The target is an HTH marR-type domain-containing protein from Gammaproteobacteria.

Target sequence: MITHADISERIALRRLAQSIGEIREASSDLTLQAAHMFLLIAVQPGITSKEIIRETGFSQSSCSRNLAMLSKIHRLGKPGLDLVTAEEDPAERRRKALRLTSKGKELAARLADIHK

Starting minibinder: DEEEEEEEEIEYLKEIVNELQEVLQKLENLFFKVKKRIKEAEENGGDDEEGRRLEIILQFLARILLILMKIWDRLHREYKRRLRRFRRRRRRQ

Modelled complex:
Amino acid sequence: MITHADISERIALRRLAQSIGEIREASSDLTLQAAHMFLLIAVQPGITSKEIIRETGFSQSSCSRNLAMLSKIHRLGKPGLDLVTAEEDPAERRRKALRLTSKGKELAARLADIHK
Amino acid sequence: DEEEEEEEEIEYLKEIVNELQEVLQKLENLFFKVKKRIKEAEENGGDDEEGRRLEIILQFLARILLILMKIWDRLHREYKRRLRRFRRRRRRQ
């Protein structure tokens, strides 16, 4: 016998599974930390890497590696995913605001549609 | 050619999966609406007969949702399988 609570939970988990599938379709090598960072940037345009570290507890080196993967330019001649871009802060050049690219916005829109 | 035809068939399957997902979302929203109405009837001392009718409707919706979720899952897995094979063949060329 299936309860109303069981169906509600099943709907929510199915939508979450679809969301994870969409993220994995963007890259099979995407780490969970990188996906987490992508979503934080999507919901809070202009967030900095320093703020991400404060919120998540990720190390600076891990954050830097994942940002490189999410960006257009990866290191050592390897292209990134082109989902995120950084804008320099005119008042503080080391402080860069993170935003989605058009490709990143398309992925975010597909994720949002799953949960409507 | 054969590659172009296969790509069109995969795209068509994707469209079917997406259309079924839209139907599922509408039925899910209806399920939550009926559930909310049952809860409101219980809190306001509403008509017991209406509450019983809404419970029957909710159980029917639950069964339909489970069936459609299974169908969607099968079609989505088939779509992913075909897409993966298609991309693998293109890389070998």

Nothing here is measured in a lab; every structure and outcome is a computed prediction.

## Candidate 1: Q25L/F32V/M69R

In the binder's first helix, Q25 hydrogen-bonds to the backbone of target D113 and I114, and F32 packs on target S8 and I11. In its second helix, M69 lies against target I11 and R14. On a quick pass, Q25L/F32V/M69R seems to hurt predicted binding, and the starting design remains the template. No reliable pose emerges. Lost hydrogen bonds, reduced packing or a positive charge beside target R14 could each contribute.

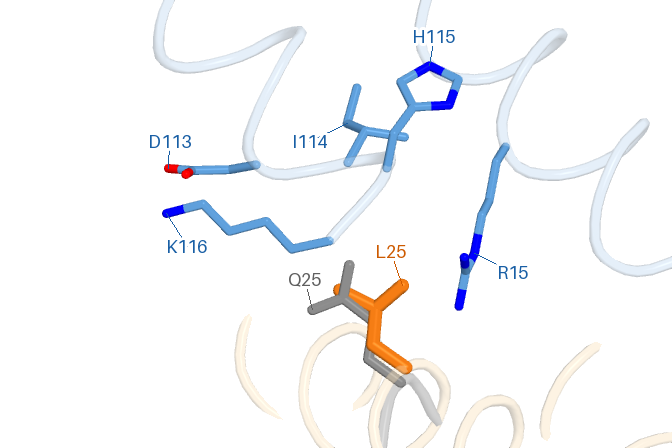
Q25L, laid onto the template's pose near target R15 and D113 to K116, with the old side chain gray, the new one orange and target residues blue. Each close-up shows one of several predicted models, with close polar atoms joined by dashes; some don't hold up in repeat predictions, and the text doesn't count them.

## Candidate 2: F32L/M69W

Binder F32 and M69 share target I11, touching it from opposite helices. Computed against the template, F32L/M69W is positive for binding, and both edits carry forward. L32 keeps the contacts with target S8 and I11, while W69 spans target I7, R10, I11 and R14. Binder N29 gains a hydrogen bond to the target K116 backbone, and binder L66 lets go of target R10. The broad indole plausibly helps by covering both isoleucines and the arginines' aliphatic stems, though its effect is not separated from leucine's.

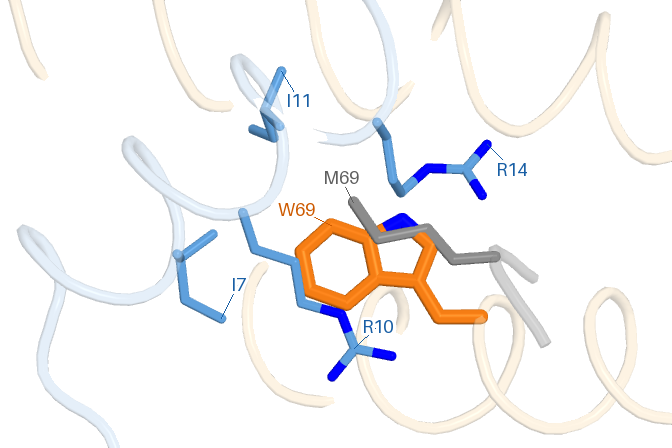
M69W with target I7, R10, I11 and R14.

## Candidate 3: Q21E/K35S

Binder Q21 hydrogen-bonds to target R14 and Q18, and binder K35 to target S8. The Q21E/K35S variant is predicted to bind about as well as the template and is not kept. E21 forms a salt bridge with R14 but leaves Q18, and S35 only grazes target H4. Binder Q25 also loses its bonds to target D113 and I114. The new charge pair may simply offset these losses.

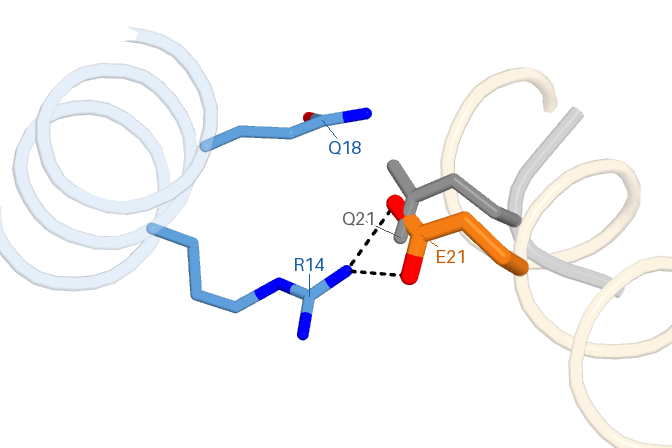
Q21E with target R14 and Q18.

## Candidate 4: L24F/Q25M

Binder L24 just brushes target R14, while its neighbor Q25 bonds to the backbone of target D113, I114 and K116. At first look, L24F/Q25M seems to hurt predicted binding badly, so the template stands. The complex has no dependable pose. Methionine puts a nonpolar group against exposed polar backbone, and phenylalanine may crowd the interface; either could be responsible.

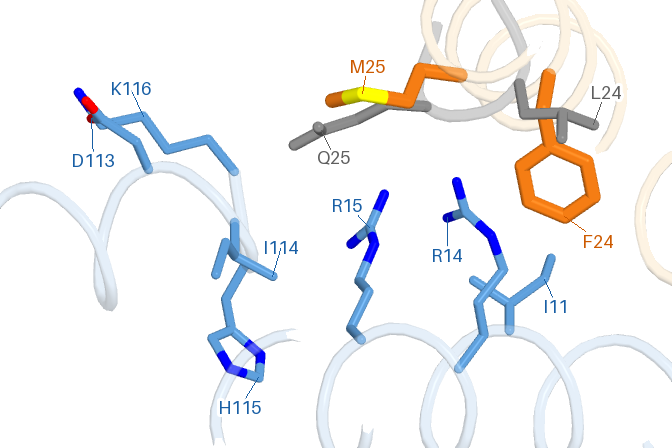
L24F/Q25M with target I11, R14, R15 and D113 to K116.

## Candidate 5: Q59D/F60R

In the second helix, binder Q59 rests on target H4, and F60 has no lasting target contact. The computed outcome of Q59D/F60R is positive for binding, and this becomes the template. D59 touches H4 only lightly, and R60 makes no steady contact. Elsewhere, binder K35 now packs on H4, and binder D73 forms a salt bridge with target R14, which parts from binder Q21 and E28. The local contacts do not explain the gain, though a small shift favoring the D73 pairing might.

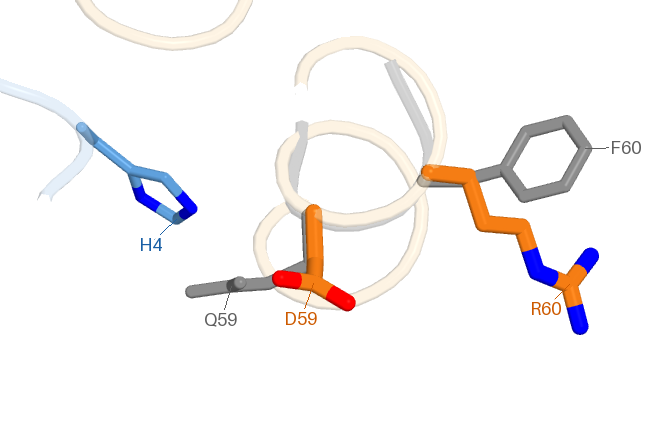
Q59D/F60R with target H4.

## Candidate 6: E28A/A62F

Binder E28 packs on target I11 and forms a salt bridge with target R15, while binder A62 sits against target I7. The E28A/A62F variant is predicted to bind far worse and is dropped. It yields no trustworthy pose. Alanine cannot pair with R15, and a phenyl ring probably does not fit where a methyl group already reaches the target.

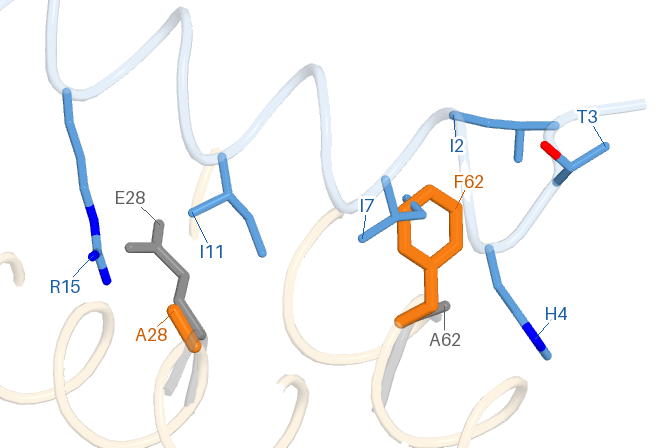
E28A/A62F, laid onto the template's pose, with target I2, T3, H4, I7, I11 and R15.

## Candidate 7: N29Q/F31V/A62L

Binder N29 hydrogen-bonds to target R15 and the K116 backbone. Binder F31 covers target H4 and I7, and A62 also meets I7. A quick assessment has N29Q/F31V/A62L sharply reducing predicted binding, leaving the template unchanged.

Q29 merely skims K116, and V31 retains only I7. L62 reaches target I2, H4 and I7, but binder L66 and W69 both lose I7, and binder K35 loses H4. The larger residue at 62 may wedge the helices away from the target, gaining contacts at its neighbors' expense.

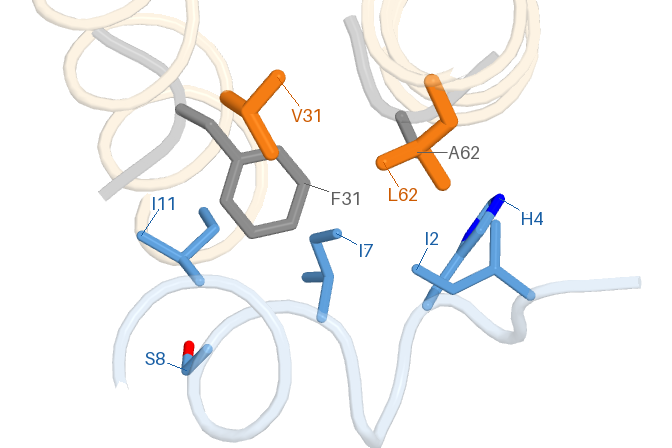
F31V/A62L with target I2, H4, I7, S8 and I11.

## Candidate 8: F31L/L65M

Binder F31 lays its ring on target H4 and I7, and binder L65 has only glancing contact with target I7 and I11. Relative to the template, F31L/L65M computes as strongly negative for binding and is set aside. No convincing pose is found. Both edits stay hydrophobic, which suggests that shape matters here. Leucine may be a poor substitute for a flat ring against histidine, although M65 could also disturb the packing.

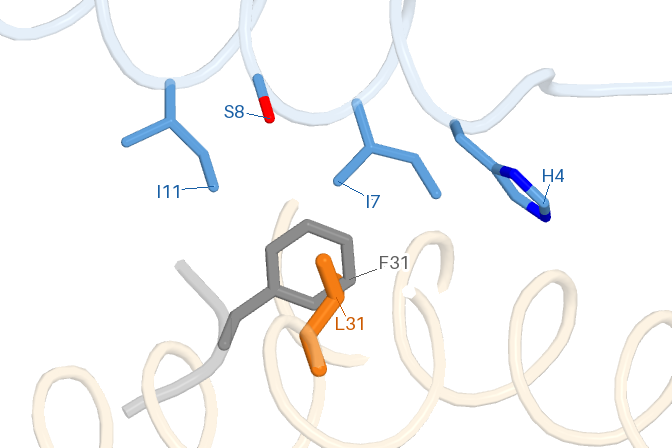
F31L with target H4, I7, S8 and I11.

## Candidate 9: E28Q/A62G/L66F

Binder E28 pairs with target R15 and touches I11, binder A62 contacts target I7, and binder L66 packs on target I2 and I7. The E28Q/A62G/L66F variant is expected to bind much worse, and the template stays. Its placement on the target is uncertain. Glutamine removes the charge, glycine removes a packing methyl and tends to weaken helices, and phenylalanine adds bulk. Their individual costs cannot be separated.

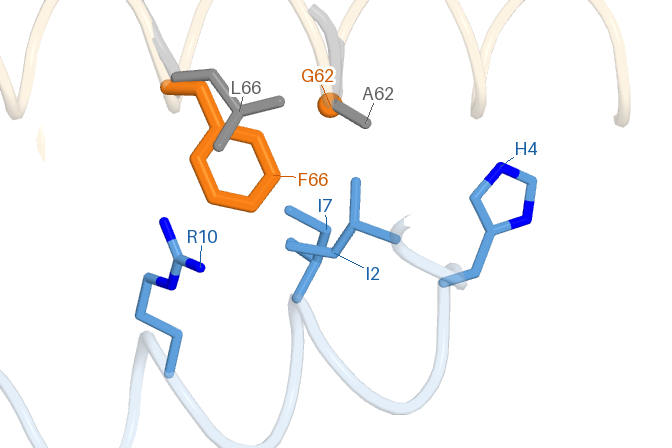
A62G/L66F, laid onto the template's pose, with target I2, H4, I7 and R10.

## Candidate 10: N29V/R87I

Binder N29 bridges target R15 and the K116 backbone with hydrogen bonds, and binder R87, late in the second helix, scarcely meets target E25. On a quick pass, N29V/R87I appears to weaken predicted binding and is not adopted. V29 only brushes R15 and K116, and I87 has no steady contact. Valine's inability to form side-chain hydrogen bonds is the likelier cause, though R87 may have offered some attraction to E25.

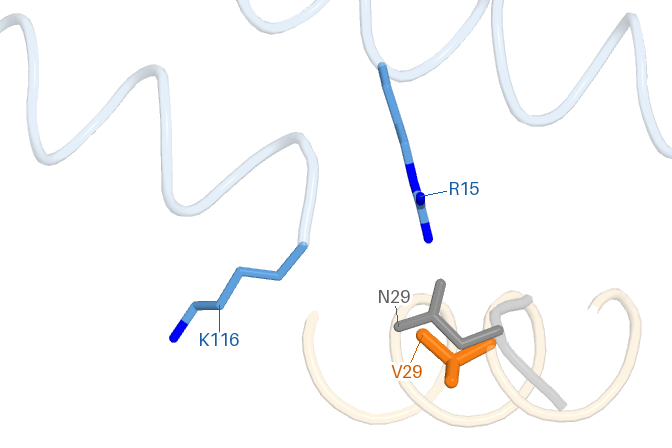
N29V with target R15 and K116.

## Candidate 11: E28Q/A62W

In the template, binder E28 engages target I11 and R15, and binder A62 faces target I7. The computed result for E28Q/A62W is heavily negative for binding, so neither edit is retained. No pose is well supported. Tryptophan is probably too large for this close approach, and glutamine gives up the salt bridge. Because each E28 edit has come with a change at 62, the value of that charge remains an inference.

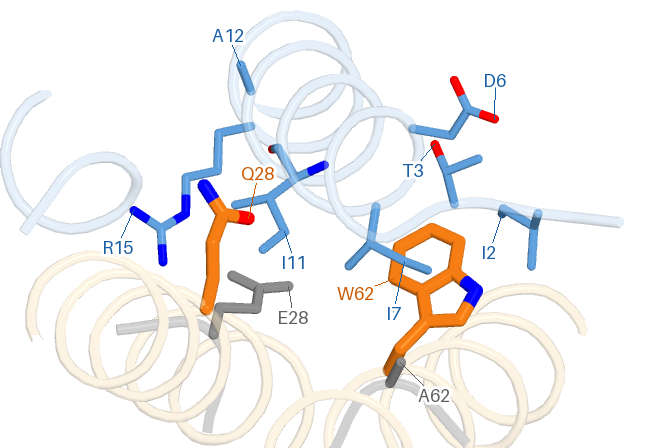
E28Q/A62W, laid onto the template's pose, with target I2, T3, D6, I7, I11, A12 and R15.

## Candidate 12: F31R/L58T

Binder F31 and L58 pack on target H4 from different helices, with F31 also covering target I7. The F31R/L58T variant is predicted to bind far more weakly and is discarded. It settles into no clear pose. A charged arginine and a short, polar threonine likely dismantle the nonpolar cradle around H4.

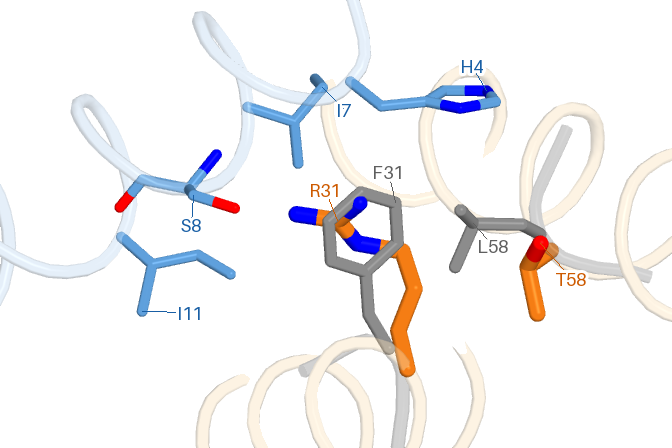
F31R/L58T, laid onto the template's pose, with target H4, I7, S8 and I11.

## Candidate 13: F31S/L32M/A62R

Binder F31, L32 and A62 together cover target H4, I7, S8 and I11. At first look, F31S/L32M/A62R is very damaging to predicted binding, and the template holds. There is no reliable pose to inspect. Serine likely leaves a gap where the ring was, while arginine brings bulk and charge against I7. Beside those changes, little can be concluded about M32.

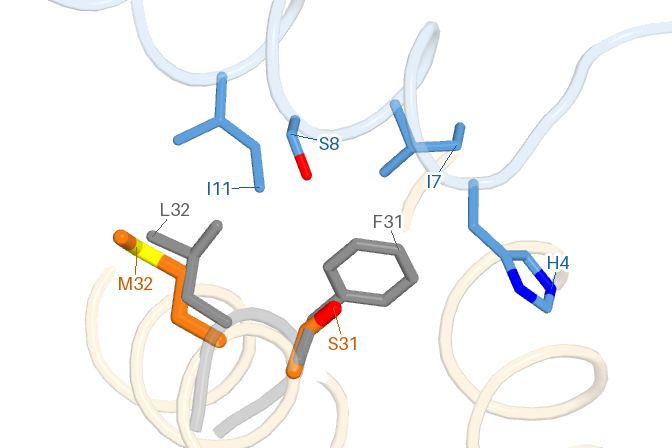
F31S/L32M, laid onto the template's pose, with target H4, I7, S8 and I11.

## Candidate 14: K35L/I38V/I57T

Binder K35 packs on target H4, whereas binder I38 and I57 make no sustained target contact. Computed against the template, K35L/I38V/I57T is positive for binding, and all three edits carry forward. L35 lightly touches target H4 and S8, and V38 and T57 still have no steady partner. The contacts offer no clear explanation. Removing a positive charge beside H4 may help, as may altered packing within the binder.

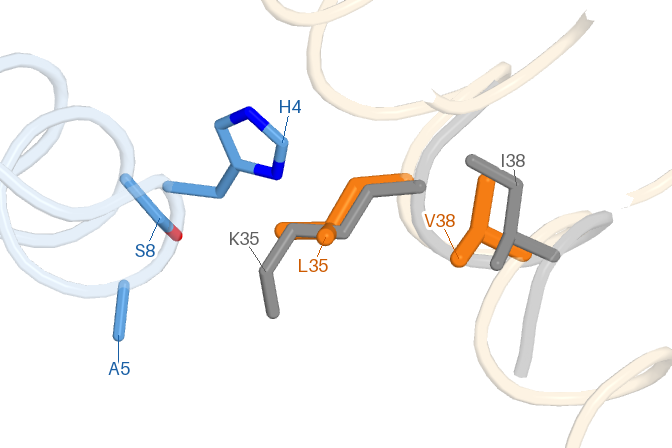
K35L/I38V with target H4, A5 and S8.

## Candidate 15: E3N/Q25R

Binder E3, near the N-terminus, has no steady target contact, and binder Q25 bonds to the backbone of target D113, I114 and K116. The E3N/Q25R variant is predicted to bind about equally well, so the template is kept. N3 gains no contact. R25 retains the bond to the K116 backbone, and its own backbone bonds to target R15. A different polar arrangement apparently serves here.

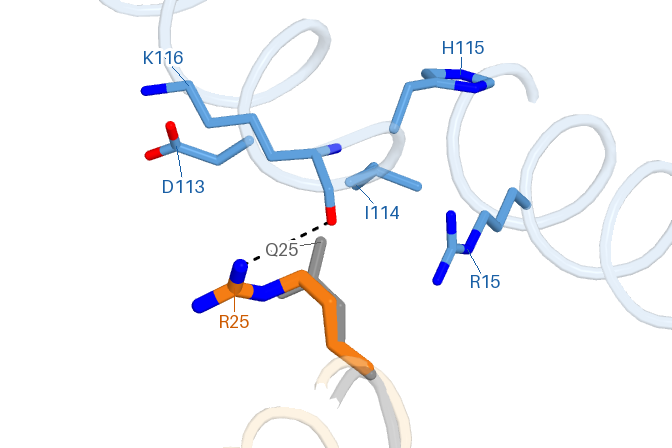
Q25R with target R15 and D113 to K116.

## Candidate 16: E6T/L24I/Q25R

Binder E6 and L24 have no persistent target contacts in this template, while Q25 holds its bonds to the target's C-terminal backbone. On a quick pass, E6T/L24I/Q25R seems neutral for predicted binding and is not taken up. T6 and I24 add no steady contacts, and R25 only skims target R15, D113, I114 and K116. Those particular hydrogen bonds therefore look dispensable, so their loss alone is unlikely to explain candidates 1 and 4.

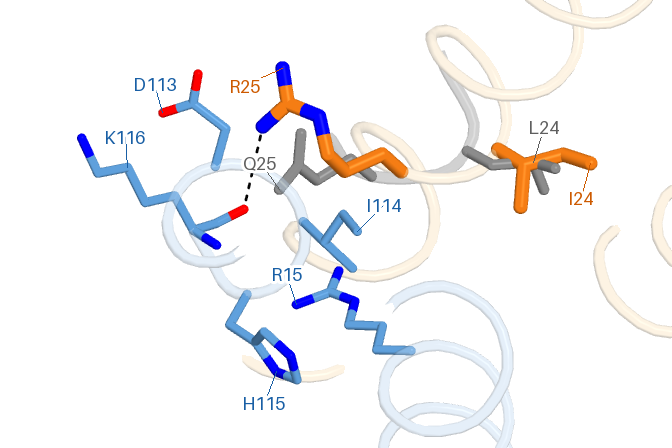
L24I/Q25R with target R15 and D113 to K116.

## What the predictions favor

The best design is candidate 14, carrying F32L/K35L/I38V/I57T/Q59D/F60R/M69W. It is predicted to bind far better than the start, with a confidently modelled interface.

Final sequence: DEEEEEEEEIEYLKEIVNELQEVLQKLENLFLKVLKRVKEAEENGGDDEEGRRLEITLDRLARILLILWKIWDRLHREYKRRLRRFRRRRRRQ

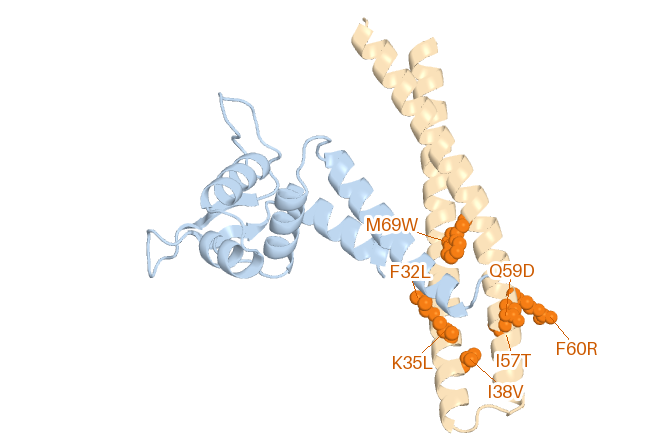
The whole final complex, with the target pale blue, the binder pale orange and side chains that differ from the start as orange spheres.

The predictions favor a closely fitted nonpolar surface along target H4, I7 and I11. On the binder, that means an aromatic F31 over H4 and I7, a small A62 against I7, and leucines at 32, 58 and 66. A broad W69 extends the cover to target R10 and R14.

Around this core, they favor complementary polar groups. Binder E28 pairs with target R15, D73 with target R14, and K80 with target E25. Binder N29 bonds to target R15 and the K116 backbone, Q21 to target Q18, and, in the final model, D59 to target H4. Binder position 25, facing the target's C-terminal backbone, accepts glutamine or arginine.

The changes to avoid are replacing F31 or A62, neutralizing E28, and putting nonpolar side chains at binder positions 25 or 29. Every candidate with such a change has worse predicted binding, but each also carries other edits, so these cautions rest on combinations and do not isolate any single residue.